Q: The target is an HPr family phosphocarrier protein.

Target sequence: MGSAGGEHRVEVTIGNRLGLHARASAKLVALSNRFRSEISITKGGVCVNGKSILGVMMLAAAKGERLTLTARGDDAEAAVTALAGLIADRFGEEA

Starting binder: EIERFEDLRELLIIFQDDTNELHRDYRHGRRGFERRFRRIVRIVDRRFERQLRHAGDREFDEFLRLLDRQVDLIIRFIRRNR

A model of the two together, with the target as the first chain:
Amino acid sequence: MGSAGGEHRVEVTIGNRLGLHARASAKLVALSNRFRSEISITKGGVCVNGKSILGVMMLAAAKGERLTLTARGDDAEAAVTALAGLIADRFGEEA
Amino acid sequence: EIERFEDLRELLIIFQDDTNELHRDYRHGRRGFERRFRRIVRIVDRRFERQLRHAGDREFDEFLRLLDRQVDLIIRFIRRNR
Repeated sequence: MGSAGGEHRVEVTIGNRLGLHARASAKLVALSNRFRSEISITKGGVCVNGKSILGVMMLAAAKGERLTLTARGDDAEAAVTALAGLIADRFGEEA
Repeated sequence: EIERFEDLRELLIIFQDDTNELHRDYRHGRRGFERRFRRIVRIVDRRFERQLRHAGDREFDEFLRLLDRQVDLIIRFIRRNR
């Protein structure tokens, strides 16, 4: 489970029509950069830096695909919670 | 404003030139592309972080559309050359 100053994980599903295209990825990276934790996003065994716009876009995550959000650091729980919320809100885009 | 556009445009030109070069080159340039690609990733990530404070700007939205196009080209190139 979660630990103090440790690692936190959440599974999420992409719900917006265009998936992790540039605008959605930009919102995700902007939010990730607000946290001190290291942030990783995994799709199908491929793991990328959640603070890298090219890394995130290269996942090519589409609507319906599952991602694992992982954060490590003092604010890790807050980080994954915020990122999961952004994804659940479909980045403010249409389904 | 103009300076931000020129920085992003220059980055995309370099990005597009590298992609076009590998598209026209044979597989011999693959290791060079990977090294150059990693450098470009670091440059884009650093410059993009500076631009995040201007999210919602029309010119930034145009940059995002160009970035989408370039990333799609890179993904297709990588898939063709595996």

All structures and binding effects here come from computational prediction, not laboratory measurement.

What happens to binding if the binder takes F5V+L67I?

A: Predicted binding gets weaker. Binder L67 rests against target M57, while F5 has no steady contact. The mutant cannot be placed reliably on the target, and neither mutation can be blamed alone.

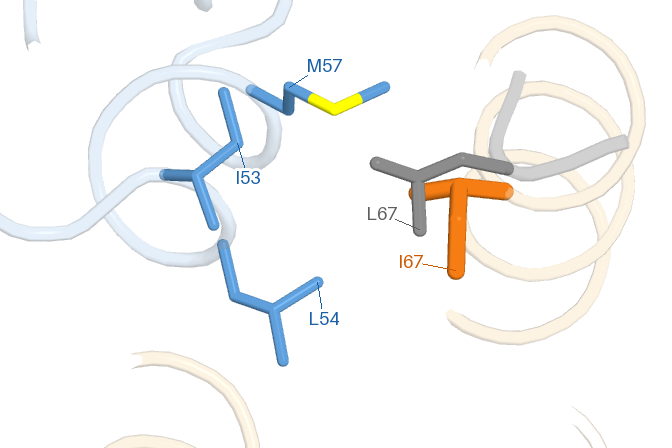
Binder L67I near target I53, L54 and M57, with the old side chain gray, the new one orange and target residues blue. Dashes in these pictures mark polar contacts in a single prediction; only those that persist from model to model count as bonds in the text.

Q: Is L64M+D68P expected to keep, gain or lose binding?

A: Likely to lose a great deal. Binder L64 contacts target A22 and R23, while binder D68 touches target H21 and hydrogen-bonds to the A22 backbone. The mutant's placement is uncertain. Proline cannot make that bond and may distort helix 3, though its effect is not isolated.

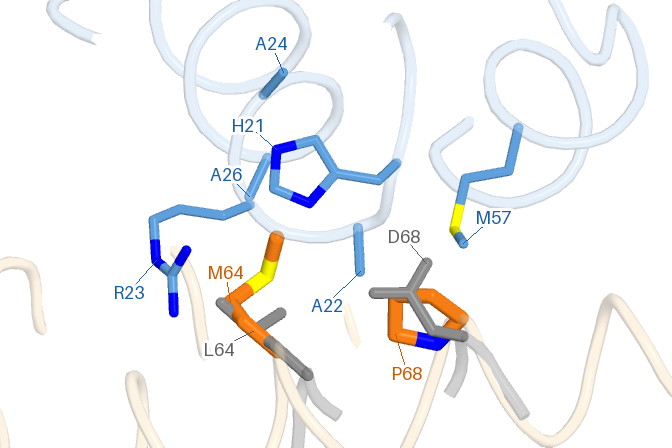
L64M+D68P laid onto the earlier pose, with target H21, A22, R23, A24, A26 and M57.

Q: Does E49Q leave binding unchanged?

A: Yes, roughly, in the prediction. Binder E49 only grazes target N33. Glutamine hydrogen-bonds to it without evident benefit, so the starting design remains the baseline.

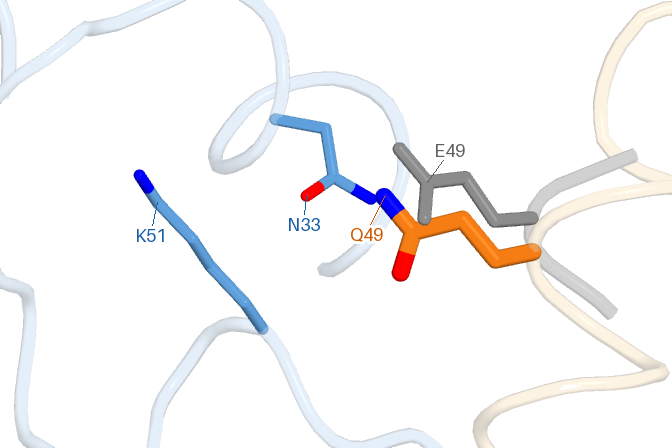
E49Q beside target N33 and K51.

Q: Is L64F affinity-enhancing, affinity-reducing or affinity-neutral?

A: Affinity-enhancing, as modelled, and it becomes the baseline. On helix 3, phenylalanine keeps leucine's contacts with target A22 and R23 and adds A26, suggesting that the small alanines leave room for a broad ring. Binder A55 also gains a backbone hydrogen bond to target R23, although binder F48 loses target A26 and I53.

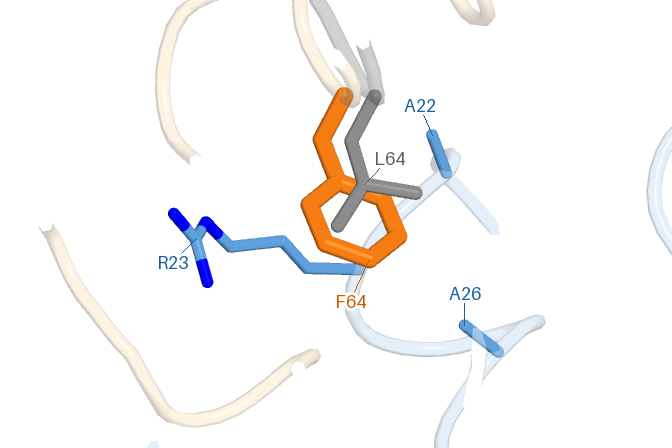
L64F with target A22, R23 and A26.

Q: What happens if we go with V44T+L67M?

A: Predicted binding improves, and both mutations join the baseline. Binder T44, on helix 2, touches target L54 as valine does. Binder residue 67 keeps target M57 and trades A22 for I53, while binder L52 gains target V29. Flexible methionine may fit this hydrophobic patch better, but the credit cannot be divided.

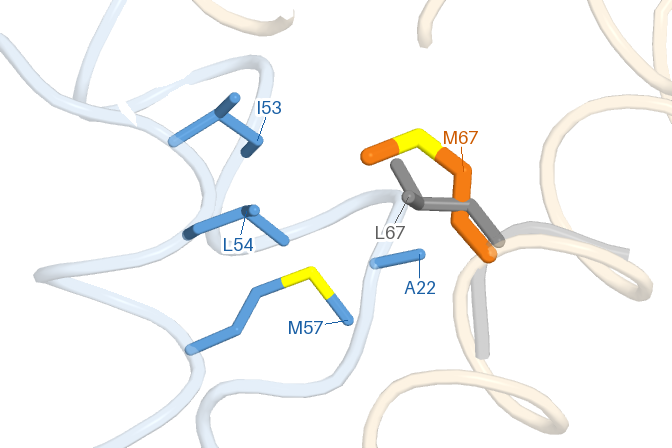
L67M among target A22, I53, L54 and M57.

Q: Should G56K+F64L keep, gain or lose binding?

A: It is expected to lose heavily. Binder loop residue G56 brushes target R23 and K27, whereas lysine finds no lasting partner. Leucine at 64 gives up target A26. Undoing the favorable phenylalanine probably costs something, and replacing glycine may also strain the loop.

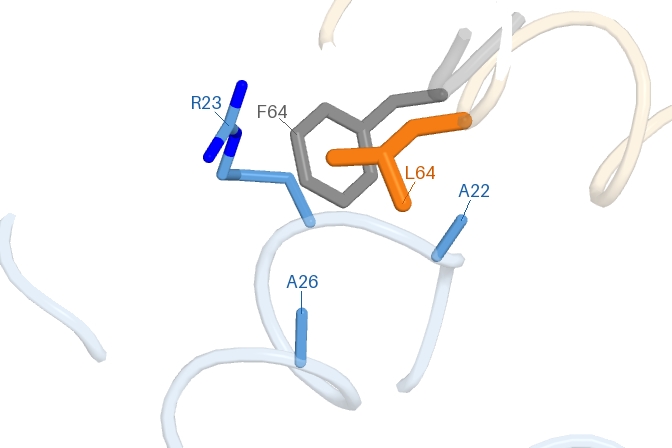
F64L with target A22, R23 and A26.

Q: Does F37L leave binding unchanged?

A: No, computed binding goes up, and L37 enters the baseline. Both side chains sit against target M58 from helix 2, and binder I74 loses its packing there. These contacts do not explain the gain.

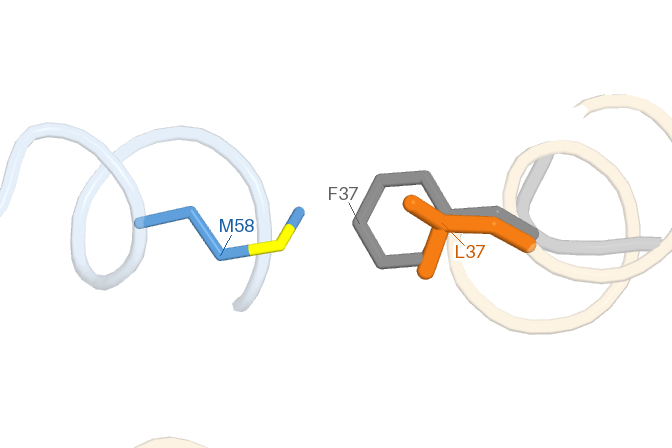
F37L next to target M58.

Q: How would you categorise M67W for affinity?

A: Strongly affinity-reducing, by prediction. Binder M67 contacts target I53 and M57; tryptophan adds A22 and L54. Despite touching more, its bulk may crowd the interface. Binder R79 also ends up near target K43, a possible source of repulsion.

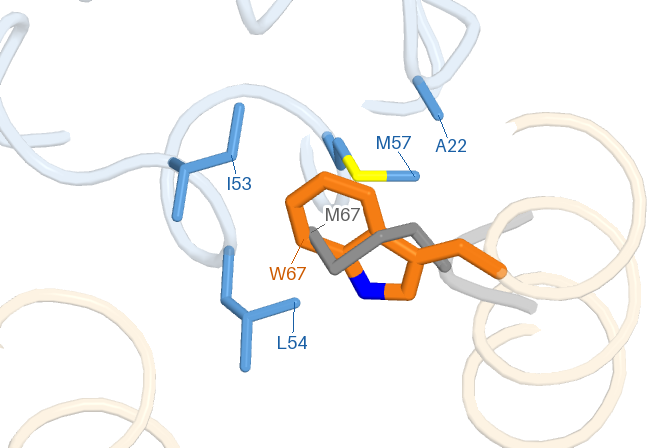
M67W among target A22, I53, L54 and M57.

Q: What happens to binding with F15Y+V41I?

A: Modelled binding gets much weaker. Binder F15, on helix 1, and V41, on helix 2, both meet target L54. Isoleucine retains that contact, but tyrosine does not. Its hydroxyl may suit the nonpolar site poorly, or the larger isoleucine may crowd it.

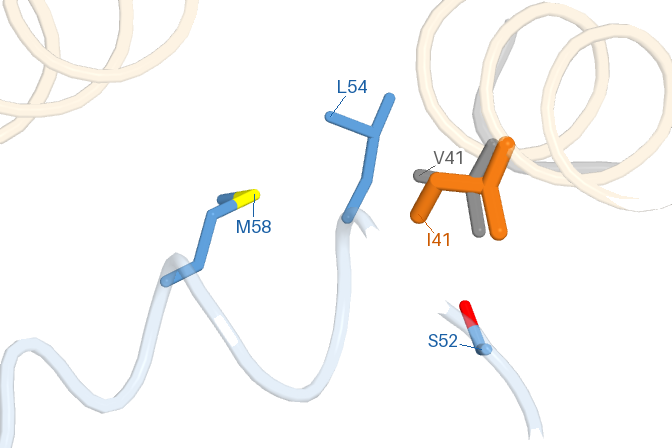
V41I near target S52, L54 and M58.

Q: Is F15L alone expected to keep, gain or lose binding?

A: Likely to lose substantially. Leucine fails to maintain phenylalanine's contact with target L54. Together with the tyrosine mutant, this suggests that binder position 15 needs both reach and a nonpolar tip.

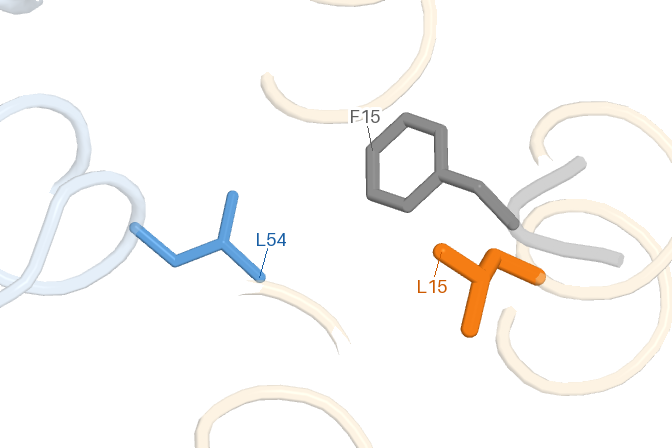
F15L beside target L54.

Q: Does F64Y leave binding unchanged?

A: No, predicted binding drops sharply. Tyrosine touches the same target A22, R23 and A26, so the contacts offer no explanation. Partly burying a hydroxyl without a partner is one possible cost.

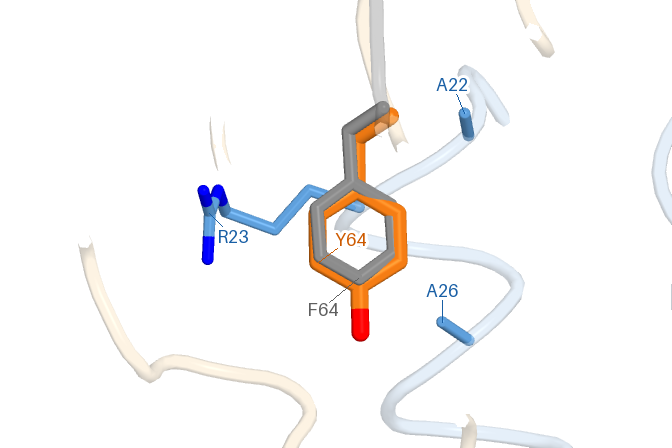
F64Y with target A22, R23 and A26.

Q: Does I75A count as enhancing, reducing or neutral for affinity?

A: Reducing, by a large predicted margin. Binder I75, on helix 3, leans on target M58, which alanine seems too short to reach. Binder M67 also parts from target I53.

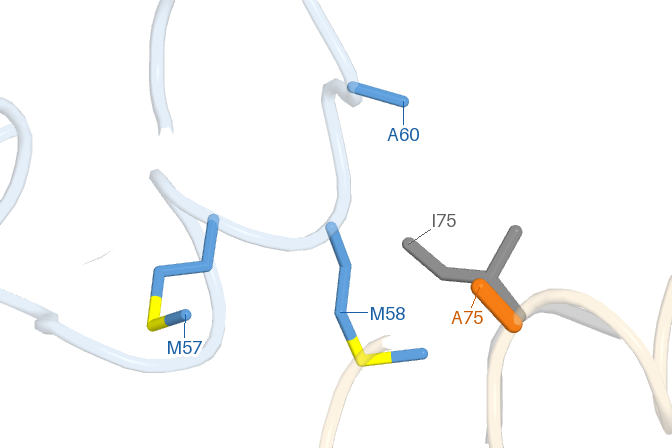
I75A near target M57, M58 and A60.

Q: What happens if we go with D57P?

A: Computed binding becomes far weaker. The backbone of binder loop residue D57 hydrogen-bonds to target R23. With proline that bond disappears, as do binder A55's bond to target R23 and its contacts with A26 and K27. Proline's rigid ring plausibly reshapes the loop.

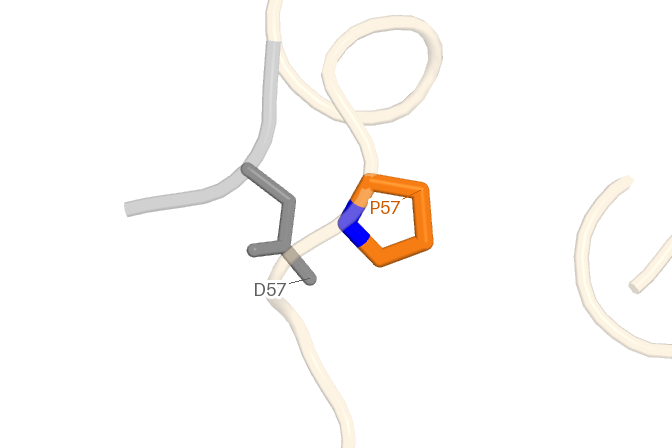
D57P with the old binder laid onto the new pose and no target residue close enough to draw.

Q: Would E49Q+I74A keep, gain or lose binding?

A: A large loss is expected. Binder E49 and I74 lightly touch target N33 and M58, respectively, and neither replacement holds a contact. Binder L37 also loses target M58. Since E49Q is about neutral in the starting design, I74A is the likelier cause, perhaps by removing support between the binder's helices.

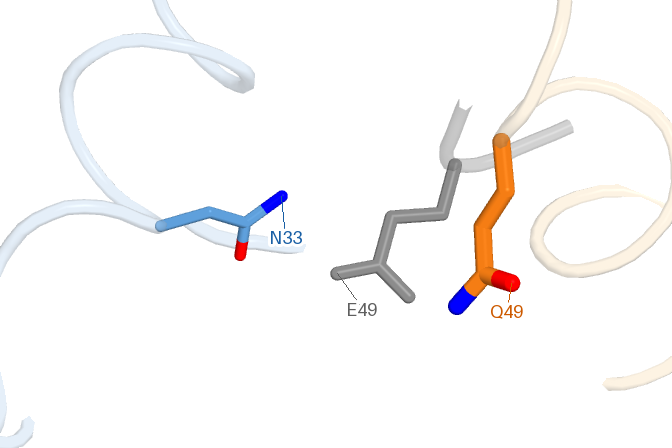
E49Q beside target N33.

Q: Is binding unchanged by F64M?

A: No, it falls steeply in the model. Methionine keeps target A22 but exchanges R23 and A26 for I53 and M57. Binder A55 and D57 both lose their backbone bonds to target R23, suggesting that the ring helps position that arginine for the loop.

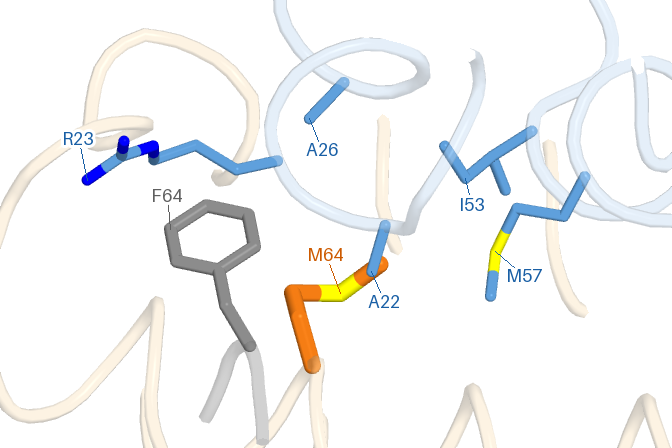
F64M among target A22, R23, A26, I53 and M57.

Q: Which affinity category fits G32R?

A: Predicted to be strongly affinity-reducing. Neither residue at this helix 2 position steadily touches the target, although binder M67 loses target I53 and binder D68 gains target H21. The cause is unclear; glycine may matter to the binder's own shape.

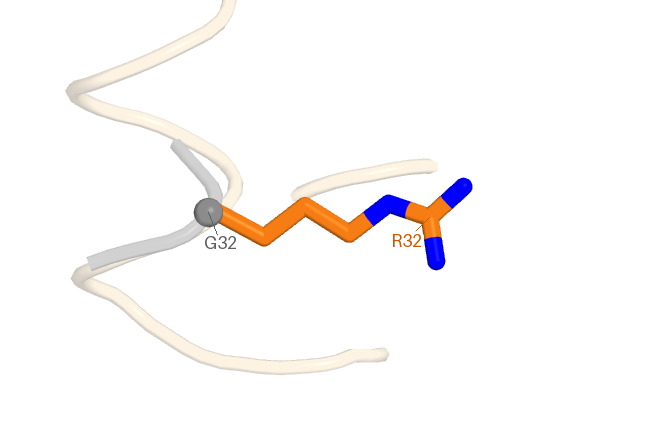
G32R, with no target residue near enough to draw.

Q: Which design comes out best overall?

A: The one carrying F37L+V44T+L64F+L67M. It is predicted to bind far better than the start, with a confidently modelled interface.

Final binder: EIERFEDLRELLIIFQDDTNELHRDYRHGRRGFERRLRRIVRITDRRFERQLRHAGDREFDEFFRLMDRQVDLIIRFIRRNR

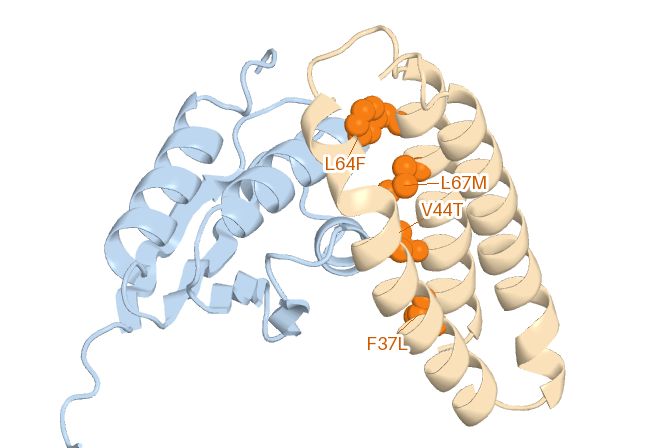
The whole final complex, with the target pale blue, the binder pale orange and side chains that differ from the start as orange spheres.

Q: What does this target want from a binder?

A: The predictions favor well-fitted, mostly hydrophobic cover for target I53, L54, M57 and M58. Binder F15, V41 and T44 surround target L54, with phenylalanine preferred at 15. Binder M67 and V71 cover target M57, and binder L37 and I75 supply aliphatic bulk against target M58. Binder L52 spans target A26, V29 and I53.

Against target A22, R23 and A26, they favor a plain phenyl ring at binder position 64. Polar contacts complete the site: target R23 bonds to the backbone of binder A55 and D57 and forms a salt bridge with binder D61. Binder D45 hydrogen-bonds to target S52 and the I53 backbone, and binder D68 to the target's A22 backbone.

On the binder, the predictions argue against replacing F15 or F64, even with tyrosine, and against tryptophan at 67, alanine at 75, proline at 57 and arginine at 32. Proline at 68 and alanine at 74 are also suspect, though, like tyrosine at 15, they appear only in double mutants.